Client: The target is a ferrous iron transporter FeoA-like domain-containing protein from unclassified Chloroflexota, possibly just one domain of it.

Target sequence: MQSLPVIPLADLKSGESATISALKAGRNINARLSTLGFTPGVMIYMTHNYGHGPIVVTVRDTRIALGRGEAQTILVTREKE

Starting nanobody: QVQLQESGGGLVQAGGSLRLSCAVSGSNFRILLNGWYRQAPGKQREFVASINYLGVIQYRDSVKGRFTISRDNAKNTVYLQMNSLKPEDTAVYYCNAILEPLPRGGRLYLYWGQGTQVTVSS

Structure prediction before any mutation:
């Protein structure tokens, strides 16, 4: 059985890409993130993550700033080629 | 020791229905999310539906109103009820799950099933 490590988006480093595997948020946060384009299966590119403060990602060709709290609820997997 | 096993695929005429099941076996974990994906020949695998541990459900827009995800926690089984099937729904359907080890958590892992073929004829 193959398995892949899953990390919160907040732990994705600048310059890395990953695919959204889950939102572990409740209904309200999940709905807001989904409206911004954060849905399972979508690829994310981390533009800006210094380990503190907001992050900036590219999702569906749009740059989006997120607080770290929201970024902790987005679970991602790195893609292997 | 964790295994995901899909069942319920097959051949169906357009407009018909199928119910897929995905059983998660093993012990010492909590399921954070169950999901369904599909992959047609020559295309990238795409998200279909998911349900997280809080019961929050997401669907791909093209299946909303036709597909329903549900879960039986006592059986560690997730279902995908597919109604009003169209030829473009033809694909191999994969279930996945994100598991958190118990009793104290640790690294999260994403597990995939082997897939079940769904073919919708016109």
């Amino acid at each position: 059985m193959q398995s892949l490590p899953v990390i919160p988006l907040a732990d994705l480093k600048s310059g890395e890409s990953a695919t959204i595997s889950a939102l572990k948020a409740g209904r309200n946060i999940n709905a807001r993130l989904s409206t911004l384009g954060f849905t399972p299966g979508v690829m994310i590119y981390m533009t800006h993550n210094y380990g503190h403060g907001p992050i900036v990602v590219t999702v569906r060709d749009t740059r989006i700033a997120l607080g770290r709290g929201e970024a902790q609820t987005i679970l991602v997997t790195r893609e292997k080629e | 020791q964790v295994q995901l096993q899909e069942s319920g695929g097959g051949l169906v005429q357009a407009g018909g229905s199928l119910r897929l099941s995905c059983a998660v076996s093993g012990s010492n974990f909590r399921i954070l999310l169950n999901g369904w994906y599909r992959q047609a020949p020559g295309k990238q695998r795409e998200f279909v539906a998911s349900i997280n541990y809080l019961g929050v459900i997401q669907y791909r827009d093209s299946v909303k109103g036709r597909f329903t995800i549900s879960r039986d926690n006592a059986k560690n089984t997730v279902y995908l009820q597919m109604n009003s099937l169209k030829p473009e729904d033809t694909a191999v359907y994969y279930c996945n799950a994100i598991l958190e080890p118990l009793p104290r958590g640790g690294r999260l892992y994403l597990y995939w099933g082997q897939g079940t073929q769904v073919t919708v004829s016109s």

Consultant: Every structure and outcome here is computed rather than measured.

Client: Numbering each chain sequentially, what about Asn52→Thr/Tyr53→Glu/Leu54→Ser/Tyr109→Phe in the nanobody? In CDR2, Asn52 hydrogen-bonds to the target's Leu23 and Ala25 backbone, Tyr53 rests against Lys24, and Leu54 grazes Lys24 through Gly26. In CDR3, Tyr109 meets the target's Ser3 and Pro5.

Consultant: This is predicted to be strongly deleterious, leaving no reliable binding arrangement. Threonine may be too short to keep Asn52's hydrogen bonds, but the replacements' effects cannot be separated.

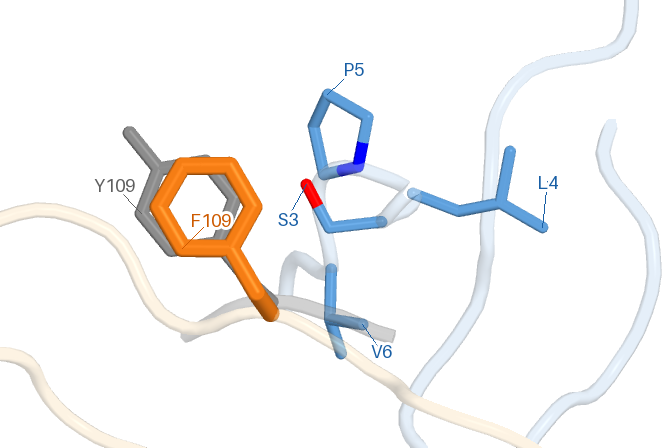
Tyr109→Phe near target Ser3 through Val6, with the old side chain gray, the new one orange and target residues blue. The close-ups each come from a single predicted structure, whose polar contacts are dashed; the text goes by what most predictions agree on, which may be fewer bonds.

Client: And Tyr109→Phe alone, beside the target's Ser3 and Pro5?

Consultant: It comes out behind in the prediction. The ring loses its hydroxyl, keeps both neighbors and adds target Leu4, so the contacts do not explain the decline.

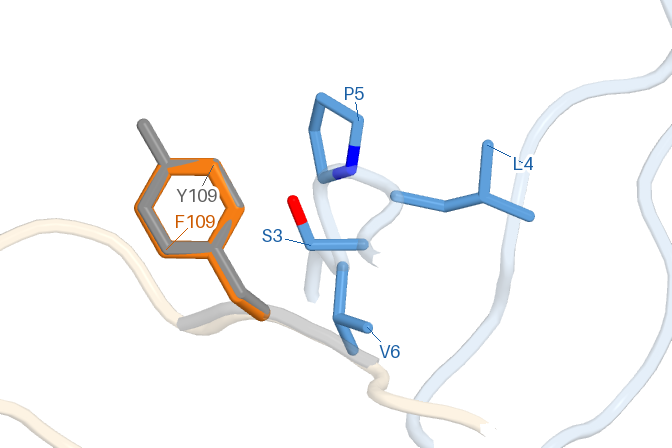
Tyr109→Phe with target Ser3, Leu4, Pro5 and Val6.

Client: What about Leu33→Trp/Tyr53→Thr/Ile98→Phe/Leu110→Phe? CDR1's Leu33 touches target Ala22, and Tyr53 touches Lys24. In CDR3, Ile98 sits against target Val6, Ser21 and Leu75, while Leu110 contacts Thr77 and pairs its backbone with Leu4.

Consultant: The combination is predicted to diminish binding sharply, with no credible complex. The added rings could crowd the interface, although removing Tyr53's ring may also matter.

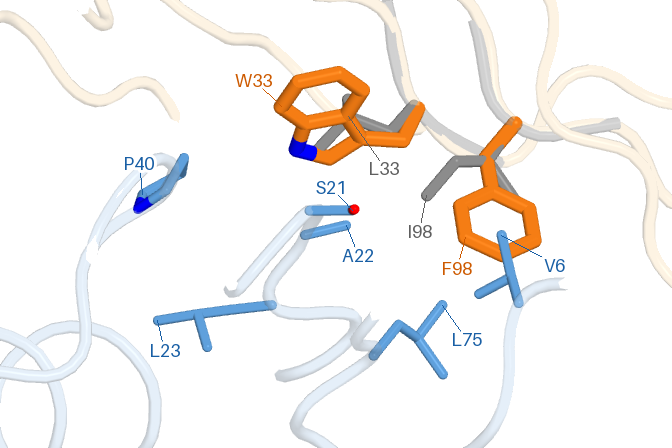
Ile98→Phe and Leu33→Trp overlaid on the earlier pose, near target Val6, Ser21, Ala22 and Leu75.

Client: How does Asn52→Ala/Leu108→Ile/Tyr109→Gly/Tyr111→Ser fare? Asn52 bonds to the target backbone. CDR3's Leu108 pairs backbones with target Val6 and contacts Val6 and Leu75; Tyr109 covers Ser3 and Pro5, and Tyr111 covers Met1 and Ser3.

Consultant: It falls far behind in the prediction, and its placement becomes uncertain. Alanine cannot make side-chain hydrogen bonds, and glycine and serine strip away aromatic surface; either loss could contribute.

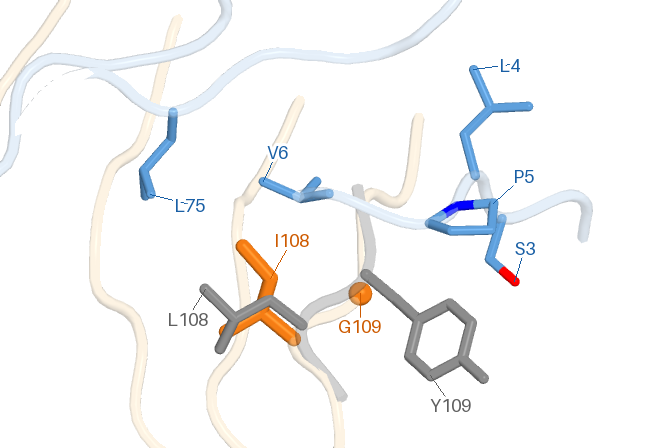
Leu108→Ile and Tyr109→Gly overlaid on the earlier pose, near target Ser3 through Val6 and Leu75.

Client: What of Tyr53→Asp/Val56→Ser/Gln58→Met/Tyr109→Phe? The tyrosines have the same partners as before. In CDR2, Val56 lies against target Gly26, Arg27 and Asn30, while Gln58 hydrogen-bonds to the helical Asn30 and Ser34 and touches Pro40.

Consultant: A large loss of binding is predicted, without a dependable pose. Small polar residues at 53 and 56 may cover the target poorly, but no replacement can be singled out.

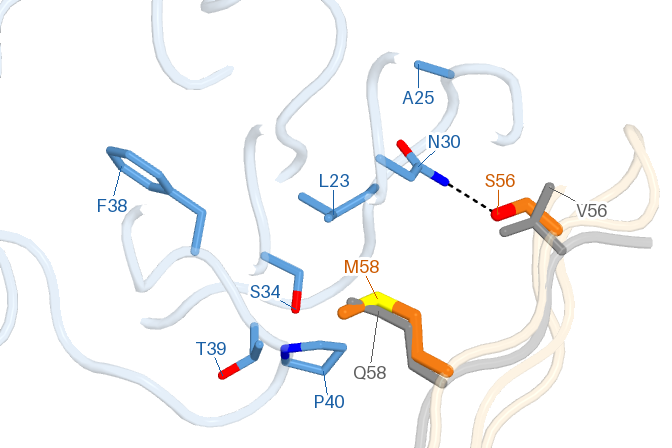
Gln58→Met and Val56→Ser near target Ala25, Asn30, Ser34 and Pro40.

Client: And just Tyr53→Asp, next to the target's Lys24?

Consultant: That is predicted to be severely deleterious; the nanobody finds no settled position. Although aspartate complements lysine's charge, a broad ring lying along the lysine side chain seems more valuable here.

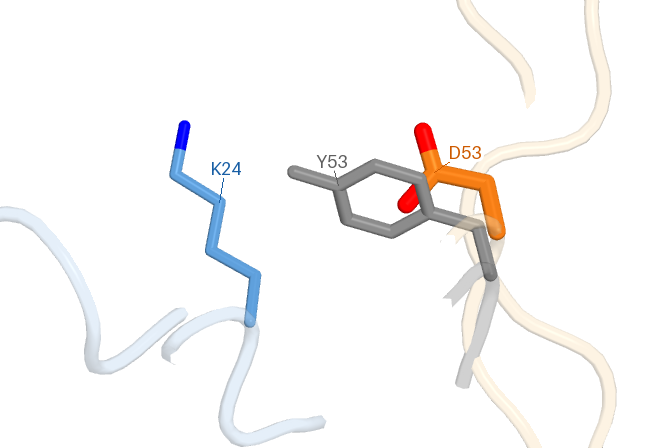
Tyr53→Asp beside target Lys24.

Client: What happens with Leu54→Gln/Ile98→Tyr/Leu108→Trp/Tyr109→Phe? Leu54 skims target Lys24 through Gly26, Ile98 and Leu108 share Val6 and Leu75, and Tyr109 meets Ser3 and Pro5.

Consultant: Predicted binding drops steeply, and no trustworthy interface emerges. Tyrosine and tryptophan may overfill the patch that the smaller aliphatic residues share.

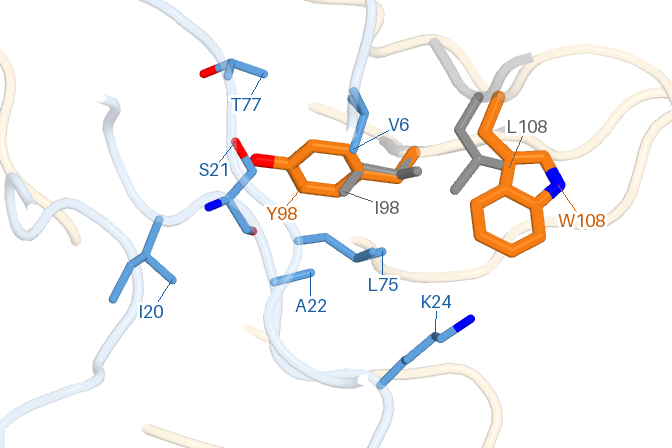
Ile98→Tyr and Leu108→Trp overlaid on the earlier pose, near target Val6, Ser21, Leu75 and Thr77.

Client: What does Ile98→Tyr do by itself, facing the target's Val6, Ser21 and Leu75?

Consultant: It too comes out far behind in the prediction, with no convincing arrangement. This spot probably suits a compact hydrophobic side chain better than a long, hydroxyl-tipped ring.

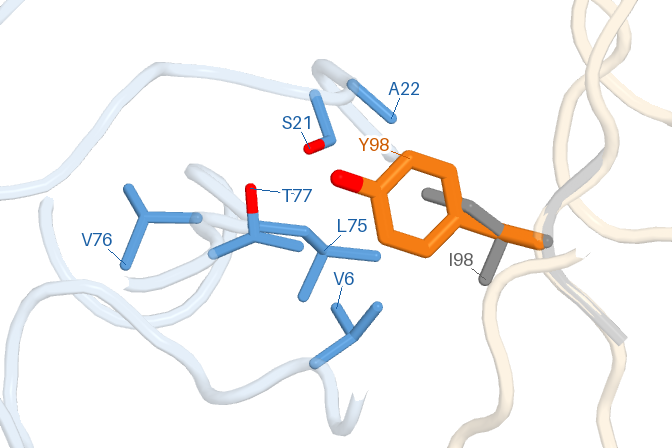
Ile98→Tyr overlaid on the earlier pose, near target Val6, Ser21 and Leu75.

Client: How about Asn52→Tyr/Leu54→Phe/Ile98→Tyr/Tyr111→Pro? Asn52 and Leu54 face the target's Leu23 to Gly26 stretch, Ile98 its Val6 patch, and Tyr111 its Met1 and Ser3.

Consultant: The set is predicted to be highly deleterious, and its pose is unresolved. Ile98→Tyr does that alone, so little can be inferred about the others.

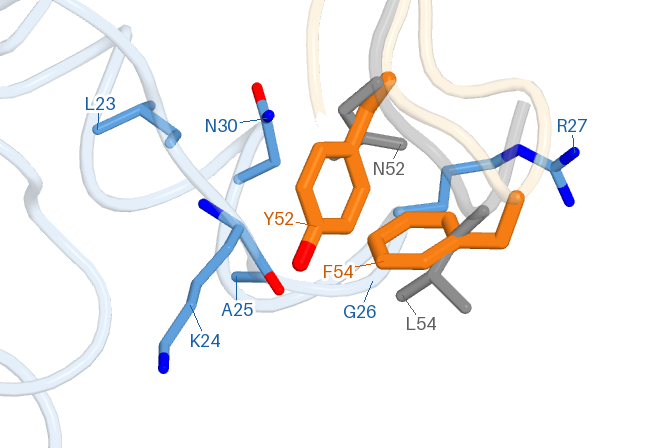
Asn52→Tyr and Leu54→Phe overlaid on the earlier pose, near target Leu23 through Arg27 and Asn30.

Client: And Tyr53→Leu, against the target's Lys24?

Consultant: It is predicted to diminish binding greatly, leaving no dependable contacts. Hydrophobicity alone appears insufficient. With aspartate also unfavorable, the likely need is tyrosine's flat ring, perhaps with its hydroxyl.

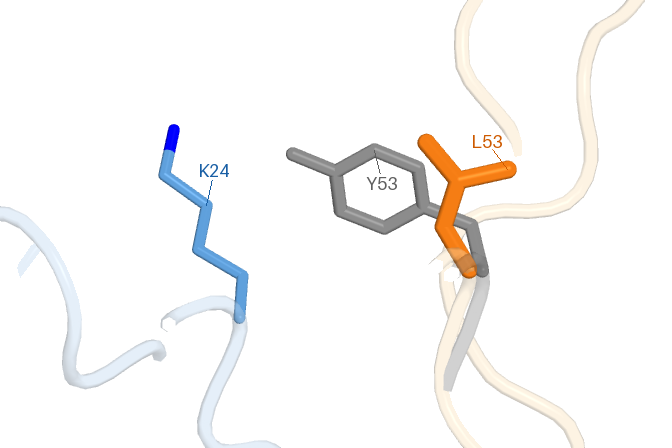
Tyr53→Leu beside target Lys24.

Client: What about Leu33→Arg, where leucine touches the target's Ala22?

Consultant: The prediction puts it far behind, with no reliable placement. A long, charged side chain may find neither room nor a partner beside that small, nonpolar strand residue.

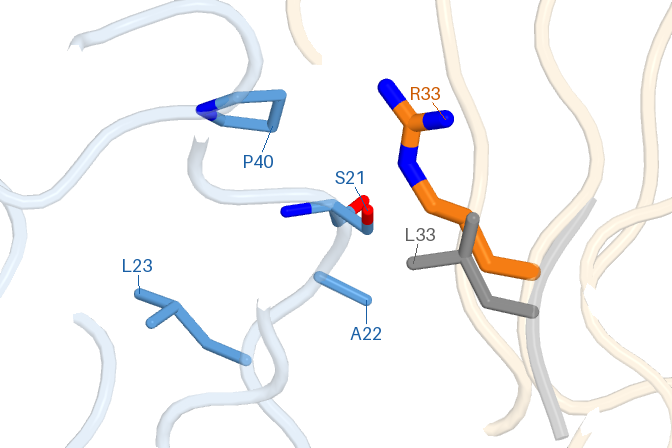
Leu33→Arg near target Ser21, Ala22, Leu23 and Pro40.

Client: And Leu32→Tyr in CDR1? Leucine only brushes the target's Leu75.

Consultant: A large decline in binding is predicted, again without a credible complex. So faint a contact hardly explains it; the ring might crowd or reshape CDR1.

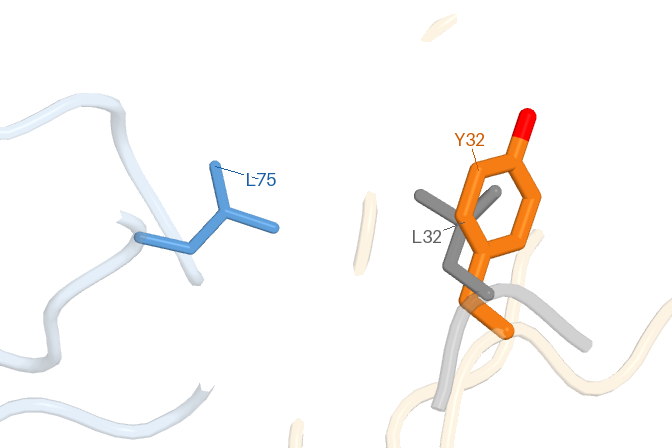
Leu32→Tyr near target Leu75.

Client: What about Leu32→Ile/Gln58→Met/Pro103→Arg/Tyr109→Phe? Leu32 brushes target Leu75, Gln58 bonds to Asn30 and Ser34 and touches Pro40, CDR3's Pro103 has no consistent partner, and Tyr109 meets Ser3 and Pro5.

Consultant: This is predicted to boost binding, and it becomes the working design with all four replacements. Met58 gives up the hydrogen bonds and lies against target Leu23 and Pro40. Ile32 grazes Lys24 and Leu75, Arg103 makes no lasting contact, and Phe109 keeps Ser3 and Pro5. The nanobody's Leu110 loses Thr77.

Methionine's nonpolar fit is a plausible contributor, but nothing isolates it, and Tyr109→Phe alone is unfavorable in the starting design.

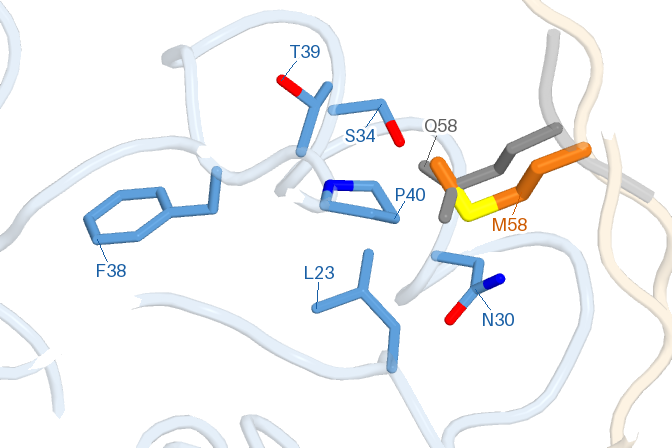
Gln58→Met near target Leu23, Asn30, Ser34 and Pro40.

Client: On that working design, what does Tyr111→Leu do? Tyrosine touches the target's Met1 and Ser3.

Consultant: It is predicted to be deleterious. Leu111 retains only Ser3, and the nanobody's Phe109 loses target Pro5. The larger ring may help seat this part of CDR3 along the target's N-terminus.

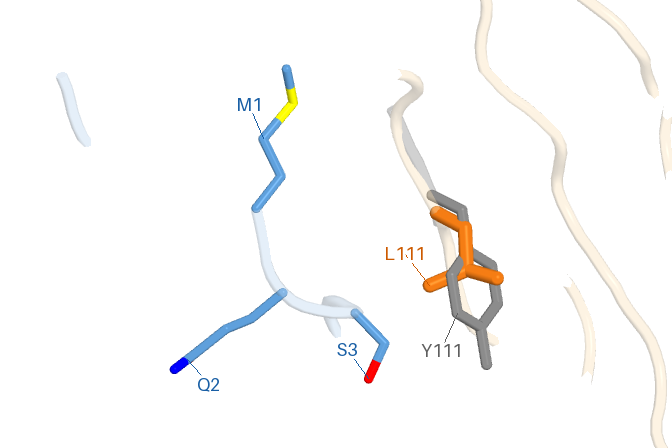
Tyr111→Leu near target Met1, Gln2 and Ser3.

Client: And Leu33→Pro/Val56→Pro/Leu108→Phe/Leu110→Phe? Leu33 meets target Ala22, and Val56 meets Gly26, Arg27 and Asn30. Leu108 contacts Val6 and Leu75, Leu110 contacts Leu4, and both make backbone hydrogen bonds there.

Consultant: It comes out far behind the working design in the prediction, with no well-defined pose. Prolines could distort CDR1 and CDR2, or the rings could disrupt CDR3's backbone pairing.

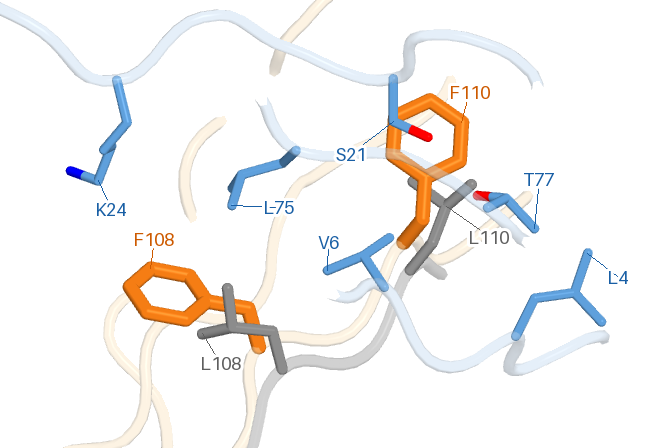
Leu110→Phe and Leu108→Phe near target Leu4, Val6, Leu75 and Thr77.

Client: What about Leu33→Ala, opposite the target's Ala22?

Consultant: It is predicted to be beneficial and joins the working design. Ala33 only grazes Ala22, yet Met58 now also reaches target Thr39, Phe109 reaches Leu4, and Leu110 regains Thr77, while Tyr111 loses Met1. Less bulk may let the surfaces settle together. That fits the arginine result and the tryptophan combination; proline brings its own backbone constraints.

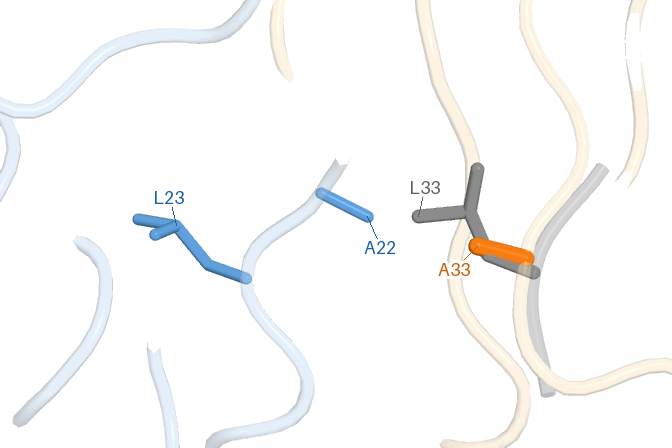
Leu33→Ala near target Ala22 and Leu23.

Client: Which design is best overall, and what does this target want?

Consultant: The best carries Leu32→Ile/Leu33→Ala/Gln58→Met/Pro103→Arg/Tyr109→Phe. It is far ahead of the start in predicted binding, with a confidently modelled interface.

Final sequence: QVQLQESGGGLVQAGGSLRLSCAVSGSNFRIIANGWYRQAPGKQREFVASINYLGVIMYRDSVKGRFTISRDNAKNTVYLQMNSLKPEDTAVYYCNAILEPLRRGGRLFLYWGQGTQVTVSS

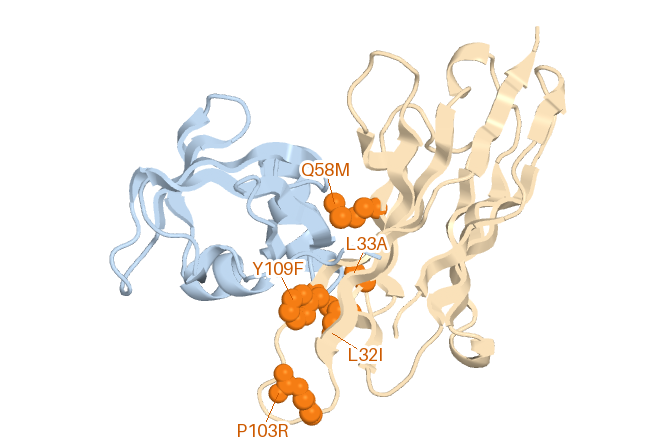
The final complex, with the target pale blue, the nanobody pale orange and side chains differing from the start as orange spheres.

Consultant: The predictions favor a CDR3 running along the target's N-terminal stretch, with Leu108 and Leu110 hydrogen-bonding backbone to backbone with target Val6 and Leu4, flanked by aromatic rings at 109 and 111. Compact, hydrophobic Ile98 suits the target's Val6, Ser21 and Leu75.

In CDR2, they favor Tyr53 against target Lys24. The best design also keeps Asn52 bonded to the target's Leu23 and Ala25 backbone and Val56 against Gly26, Arg27 and Asn30, while Met58 and framework Phe47 give target Pro40 nonpolar neighbors. Those preferences are less certain, since none is tested alone.

In CDR1, they favor a small side chain at 33 and an aliphatic one at 32. They argue against arginine at 33, tyrosine at 32 or 98, aspartate or leucine at 53, and leucine at 111.